# Tuning a minibinder against a fatty-acid–CoA ligase

The starting design was a 91-residue minibinder that lay along a strand of a bacterial long-chain-fatty-acid–CoA ligase and reached across the neighbouring helices. All structures and binding effects described here came from computer prediction, and none was measured at the bench.

Target sequence: MENDLKQTRWVSQAVMYGDRRPYPVMLITLDEEEIVPWAQAQGIEDTSIAALSRHPQVLELIQGELDRANARYAQVEQVKRFFILDHDLSQETGELTPTLKVKRNVVNEKYAESFSALYG

Starting binder: GSSSSLAFYPEGGKLHVARRVEVEGVKLLLHAEVGSTTFIVEPIYDSKVASEFVKRNKTITVKDPKNIEEAVDQAEAFVRENFEKVLKEFQ

The two are predicted to dock like this:
């Protein structure tokens, strides 16, 4: 699931969460190098990552990619809720290793409240 | 349709929930701060029908939702029940 989303043009990182929870959820970050030119071509005025993370056309775009990915998996494995972060993960903030791999324990801890809210 | 995953995003330091709704080819976004009973309706793409629907139904107040999913479902039901009234004026 995560690799399917990361392979899409618009997604920088996809982090699945939900061990011992009722359903899987996913944290998604936008790929600035791909999404900003696309947004400009759509005529979107504010193309900051924070603004795009809440933009209706970006939400539809990401929703479409997730729905296609979900269709390839059994219902119990499908992501029921997703969260688009208003910034990307980075090495500077400690969320990525020097080889740009996601530090899952750091992300799970840093975004614990956000993940928990997806189960309300 | 309604089996699609729910979208969440941060705005103003608060978590928001959204669902896309498509009725008769018109795409709308329903969104609210998590925990709110008031949803905002917004066009995903501009159109005369979408703009008129939003003009009349900018906000939707849901009643006593038990959880996030019920709140979103009530807002969607309102859109589906009221969209045909607006559409008839353009046909």

The binder's first strand paired with the target's strand through backbone hydrogen bonds, from Leu6 to target Lys80 and Phe82, and from Phe8 to target Phe82 and Ile84. Binder Phe8, Pro10 and Leu15 gathered around target Phe83, while binder Tyr9, Leu29 and Ile44 covered the helical surface around Pro56 and Leu59. Salt bridges linked binder Glu11 to target Arg54, binder Arg20 and Lys27 to target Glu60, and binder Glu69 to target Arg81.

Each mutant below carried replacements in the binder and was compared with the baseline, the best design up to that point.

## L15N and K27E

With L15N and K27E, the mutant was expected to be a much weaker binder, and it could not be placed reliably on the target. Leu15 had offered a nonpolar surface to target Phe83, and Lys27 had paired with target Glu60. A polar asparagine beside the ring or a negative charge facing Glu60 could each explain the loss.

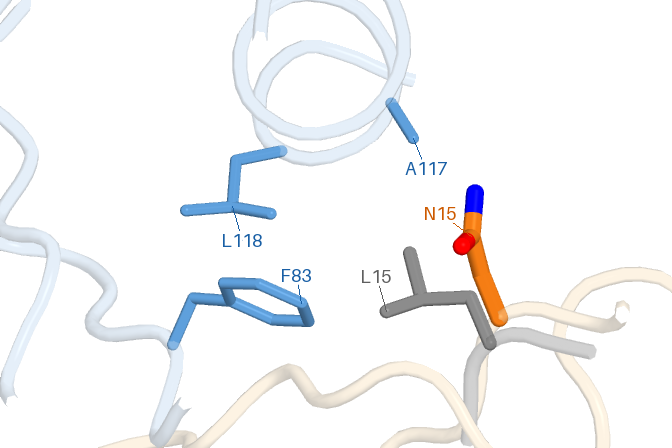
L15N superimposed on the baseline near target Phe83, Ala117 and Leu118, with the old side chain gray, the new one orange and the target's residues blue. Dashes in these pictures mark polar contacts in a single prediction; the description keeps to bonds found in a majority of the models.

## F8L

F8L was also expected to give a much weaker binder. Leucine kept the backbone hydrogen bonds, still met target Phe83 and Leu118, and reached Ala117. However, it gave up the ring's packing against target Arg81 and Phe82, and binder Tyr45 lost its hydrogen bond to target Glu60. The broad, flat phenylalanine probably filled this site better.

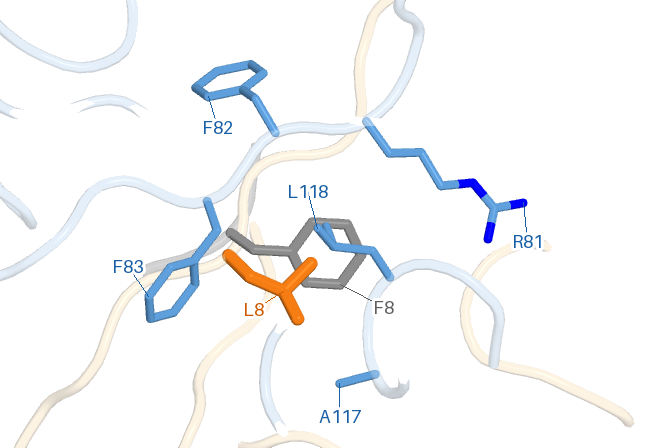
F8L among target Arg81, Phe82, Phe83, Ala117 and Leu118.

## L29Y

The prediction for L29Y was a weaker binder. Tyrosine touched target Pro56 and Leu59 just as leucine had, so the contacts alone did not explain the drop. A bulky ring with a polar tip may suit this nonpolar patch less well.

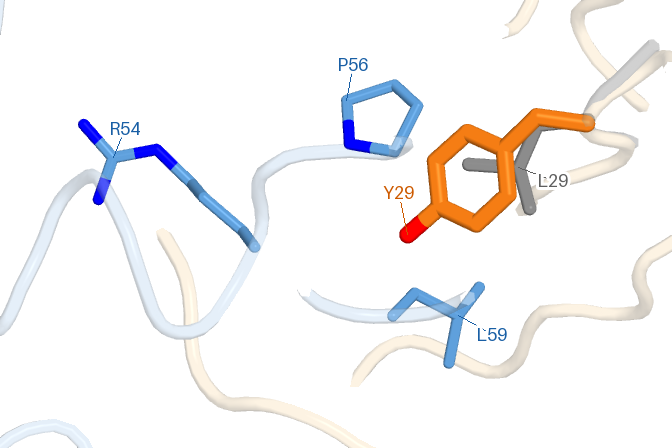
L29Y beside target Arg54, Pro56 and Leu59.

## P10V

The P10V mutant was expected to be a stronger binder and became the baseline. Proline had rested against target Phe83 and Asp86, whereas valine met only Phe83. The gain may therefore have come from the backbone: proline lacks an amide hydrogen and fits poorly in most strands, while the beta-branched valine favors them.

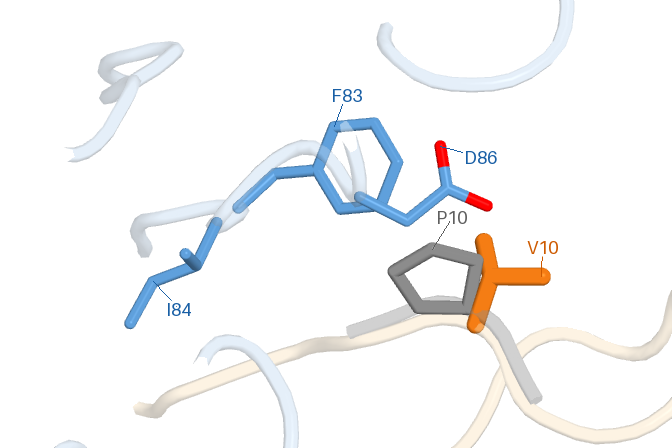
P10V near target Phe83, Ile84 and Asp86.

## V10M

V10M left predicted binding about the same, so Val10 stayed. Methionine lay against target Phe83 as valine had, and its extra length found no new partner. Either nonpolar side chain seemed adequate, which fits the idea that removing proline was what had helped.

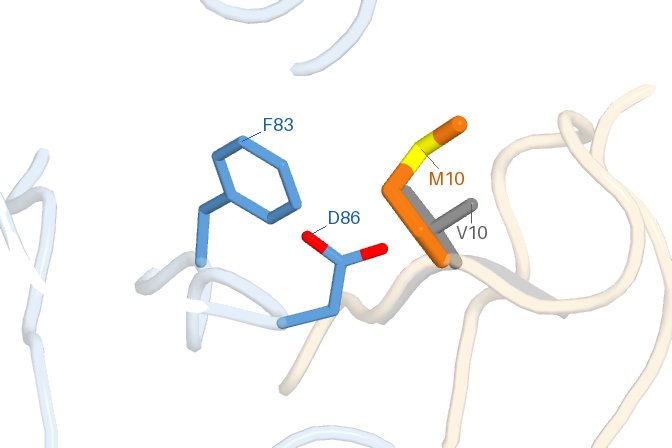
V10M with target Phe83 and Asp86.

## V10H and I44Y

Together, V10H and I44Y were expected to make a much weaker binder. His10 kept the contact with target Phe83, reached Leu85 and formed a hydrogen bond to Ser114. Tyr44 stayed on target Pro56 and Glu60 but lost both the packing and the backbone hydrogen bond to Gln57. Binder Ser5 also lost a hydrogen bond to target Gln63, and binder Lys27 its packing against Glu60. The new contacts apparently did not offset the losses, though neither replacement could be blamed alone.

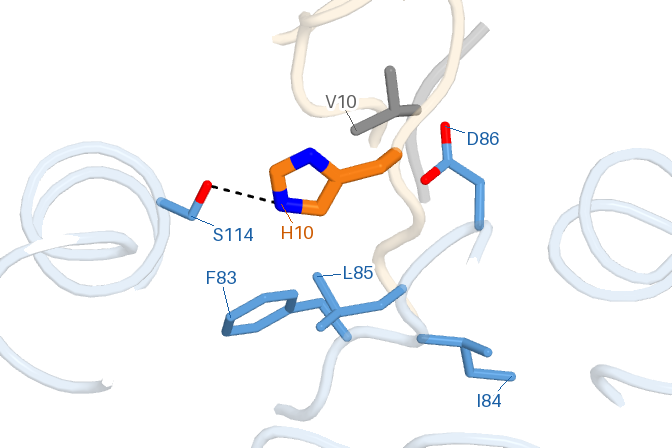
V10H alongside target Phe83, Ile84, Leu85, Asp86 and Ser114.

## I44H

A weaker binder was expected from I44H. In this binder loop, histidine kept the backbone hydrogen bond to target Gln57 and still touched Pro56 and Glu60, but it no longer nestled against Gln57. Isoleucine's shape may fit better here. The decline came despite gains elsewhere: binder Val10 made a backbone hydrogen bond with target Ile84 and touched Asp86, and binder Leu15 reached target Leu118.

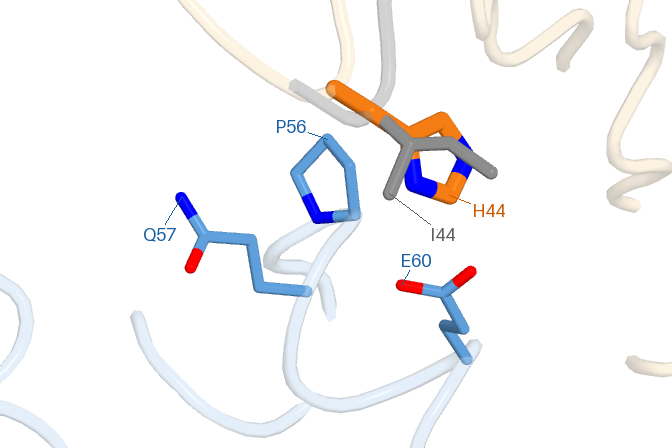
I44H next to target Pro56, Gln57 and Glu60.

## F8Y and K27Q

The mutant carrying F8Y and K27Q was expected to be a far weaker binder. No dependable arrangement of the complex emerged, leaving only the old contacts as clues. Tyrosine would bring a hydroxyl into the nonpolar surroundings of target Phe83 and Leu118, and neutral glutamine could not maintain a salt bridge to target Glu60. Either might have been costly.

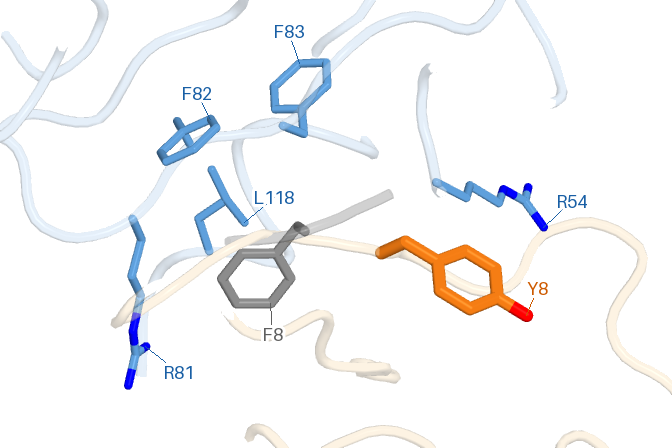
F8Y with target Arg54, Arg81, Phe82, Phe83 and Leu118.

## A7T and K27Y

Combining A7T with K27Y was expected to yield a much weaker binder, and the mutant sat differently on the target. Ala7 had touched target Phe82, but Thr7 lay by Ser114 and Ala117. Tyr27 found no consistent partner in place of target Glu60. Crowding at the paired strand, the missing positive charge, or both may have undone the original fit.

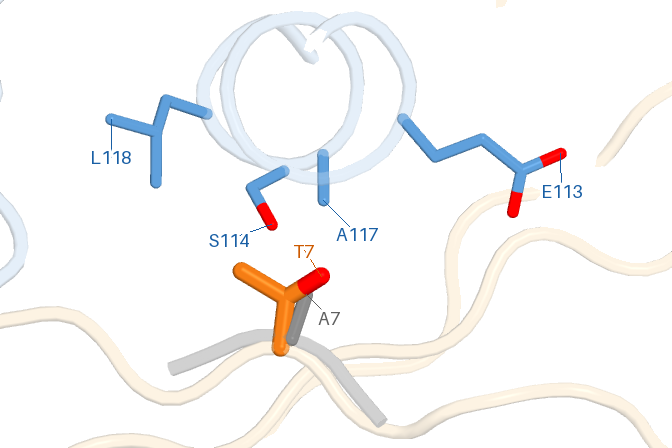
A7T with the two designs superimposed, near target Glu113, Ser114, Ala117 and Leu118.

## Y9E and I68V

For Y9E with I68V, the expectation was again a much weaker binder. Glu9 stayed against target Arg54 but lost the ring's contact with Leu59. The shorter Val68 only grazed target Arg81 and Gly120, where isoleucine had rested on Gly120, and binder Val10 came away from target Phe83. Swapping a ring for a charge beside Leu59 was a plausible cause, though it was not tested separately.

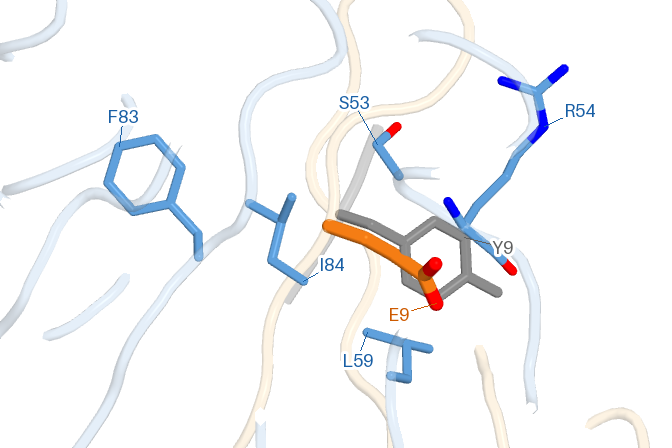
Y9E among target Ser53, Arg54, Leu59, Phe83 and Ile84.

## R20T and L29I

The R20T and L29I mutant was expected to bind about as well as the baseline and was not carried forward. Thr20 touched target Glu60 without arginine's salt bridge, and Ile29 covered target Pro56 and Leu59 as leucine had. That bridge may have been dispensable with binder Lys27 still present, although the two replacements could also have offset each other.

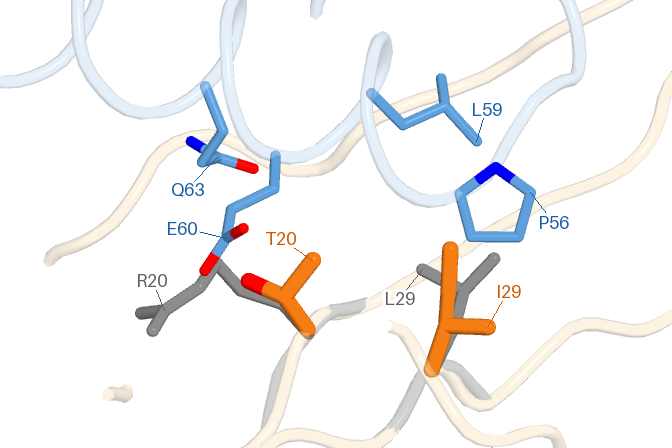
L29I and R20T near target Pro56, Leu59, Glu60 and Gln63.

## Y45F

Y45F was expected to make neither a stronger nor a weaker binder, and Tyr45 remained. Removing the hydroxyl ended the hydrogen bond to target Glu60, and binder Lys27 stopped packing against that residue, but the ring still lay on target Gln57. Surface hydrogen bonds compete with water, which may be why this one counted for little.

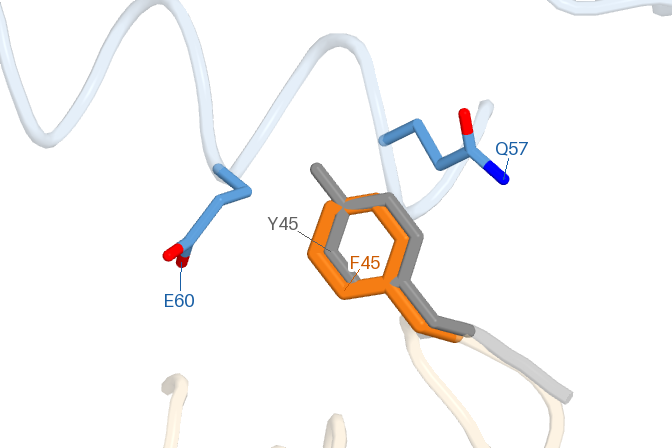
Y45F beside target Gln57 and Glu60.

## S4T and Y9F

With S4T and Y9F, the mutant was expected to be a stronger binder, and both replacements entered the baseline. Thr4 lost serine's hydrogen bond to target Asp67 and merely brushed Gln63 and Asp67. Phe9 kept tyrosine's contacts with target Arg54 and Leu59. Elsewhere, binder Glu42 gained a salt bridge to target Arg54, and binder Val10 reached target Asp86. Dropping the ring's hydroxyl may have let the region around Arg54 settle better, but the credit belonged to the pair.

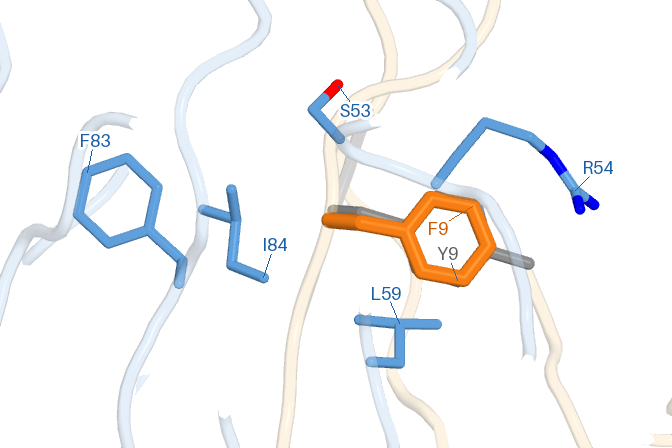
Y9F with target Ser53, Arg54, Leu59, Phe83 and Ile84.

## S3A

Predicted binding was essentially unchanged by S3A, so the baseline stood. Ser3 had only skimmed target Asp67, and alanine made no lasting contact. This position near the binder's amino terminus seemed to contribute little.

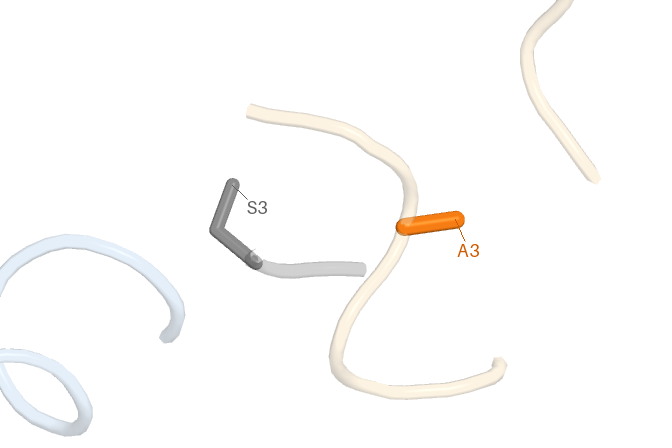
S3A with the two designs superimposed and no target residue near enough to draw.

## L6V and E11L

L6V and E11L were expected to produce a much weaker binder. Val6 preserved the backbone hydrogen bonds to target Lys80 and Phe82 but no longer leaned on Arg81. Leu11 still touched target Arg54 but had no charge for a salt bridge. Either loss could have mattered, and together they suggested that strand pairing needed support from the side chains.

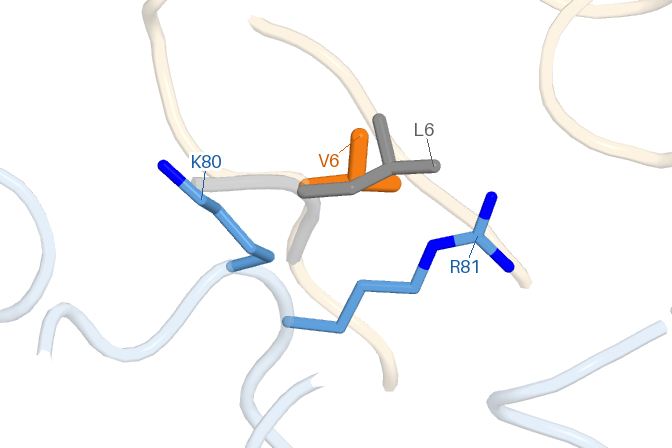
L6V next to target Lys80 and Arg81.

## F8I

The F8I mutant was expected to be a weaker binder. Isoleucine retained the strand pairing and the contacts with target Phe82, Phe83 and Leu118, while trading Arg81 for Val25. Binder Ala7, Leu15 and Arg20 picked up target Leu59, Phe115 and Gln63, respectively. However, binder Ser5 lost its backbone hydrogen bond to Gln63 and its contact with Phe82, and Val10 left target Asp86. Like leucine earlier, isoleucine missed Arg81, again suggesting that the ring's shape mattered.

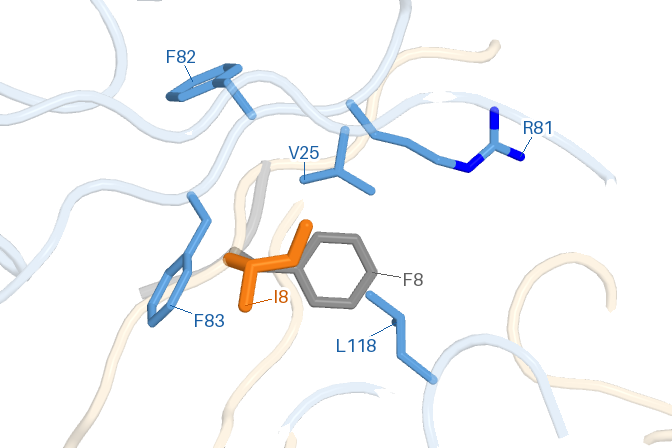
F8I among target Val25, Arg81, Phe82, Phe83 and Leu118.

## P43A

A much weaker binder was expected from P43A. Pro43, in the binder's fourth strand, had made only glancing contact with target Pro56, and alanine had no stable partner. Yet the binder shifted, and its Ser5 lost the hydrogen bonds to target Gln63 and the contact with Lys80. Proline's rigid backbone may have held the adjoining binder loop, with Ile44 and Tyr45, in position.

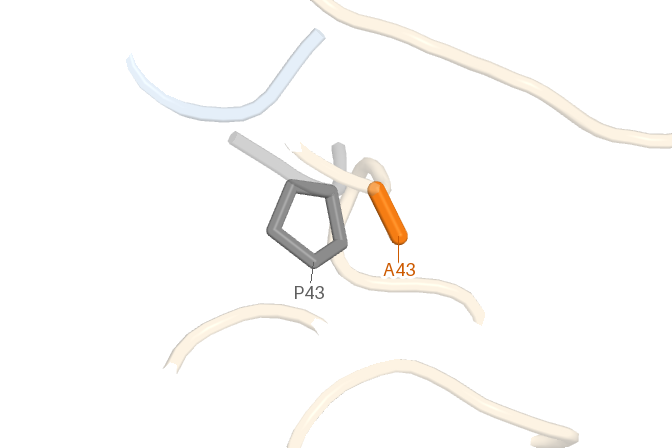
P43A in an overlay of the two designs, with no target residue close enough to show.

## P43M

P43M, too, was expected to give a far weaker binder. The longer side chain found no steady hold on the target, and the binder moved again. Its Ser5 lost a hydrogen bond to target Gln63 and contact with Lys80, while its Glu11 lost packing against target Arg54. Similar results from a small and a large replacement pointed to a structural role for proline.

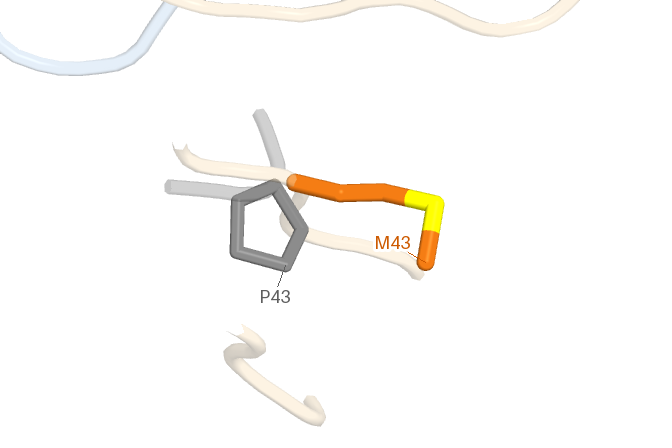
P43M with the designs overlaid and no target residue within drawing range.

## A7E and E11N

The A7E and E11N mutant was expected to be a much weaker binder, and its position on the target was uncertain. Glutamate would put a larger, charged group where alanine had met target Phe82, and asparagine would remove the salt bridge to target Arg54. Their separate effects could not be told apart.

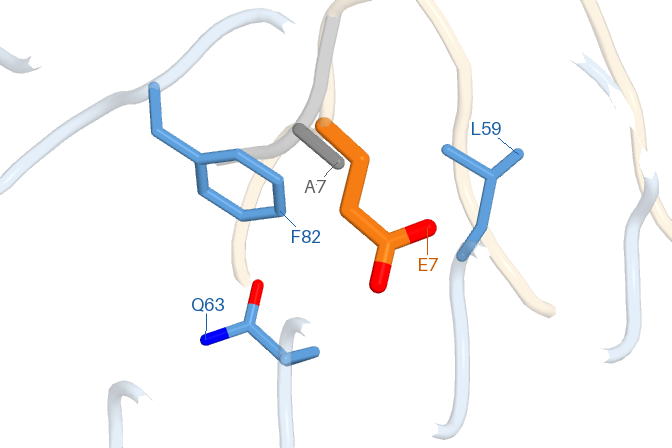
A7E near target Leu59, Gln63 and Phe82.

## The design with S4T, Y9F and P10V

The best design overall carried S4T, Y9F and P10V. It was expected to be a stronger binder than the starting design, and its interface was predicted with confidence.

Final binder: GSSTSLAFFVEGGKLHVARRVEVEGVKLLLHAEVGSTTFIVEPIYDSKVASEFVKRNKTITVKDPKNIEEAVDQAEAFVRENFEKVLKEFQ

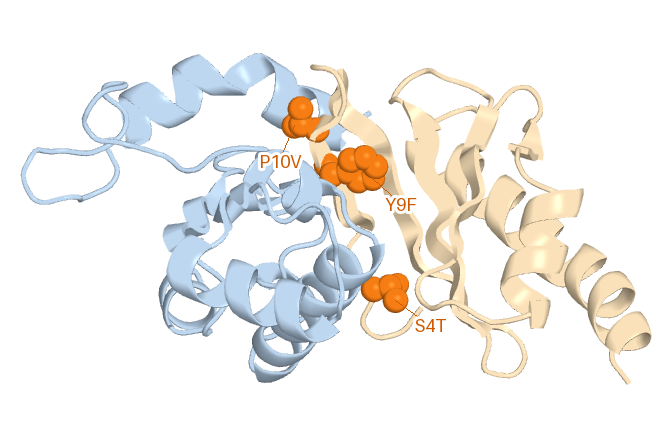
The whole final complex, with the target pale blue, the binder pale orange and the side chains that differ from the start as orange spheres.

## What this target wants from a binder

The predictions favored a binder strand paired with the target's backbone from Lys80 to Ile84 and backed by well-fitted nonpolar side chains. On the binder, position 8 did best with phenylalanine, ahead of leucine or isoleucine, and position 10 preferred valine or methionine to proline. Over the target's Pro56 and Leu59, the favored binder residues were a phenylalanine at 9, leucine or isoleucine rather than tyrosine at 29, and isoleucine rather than a ring at 44. Proline at 43 mattered despite its slight contact, probably by shaping the backbone.

The predictions also favored complementary charges, with binder Glu11 and Glu42 facing target Arg54 and binder Lys27 facing target Glu60. Every mutant that replaced Glu11 or Lys27 was expected to bind much more weakly, although each carried a second replacement. The same caveat applied to keeping binder Leu6, Leu15 and a small Ala7, and to avoiding acidic side chains at 7 and 9. Binder Ser3, the Tyr45 hydroxyl and probably Arg20 left the most room for change.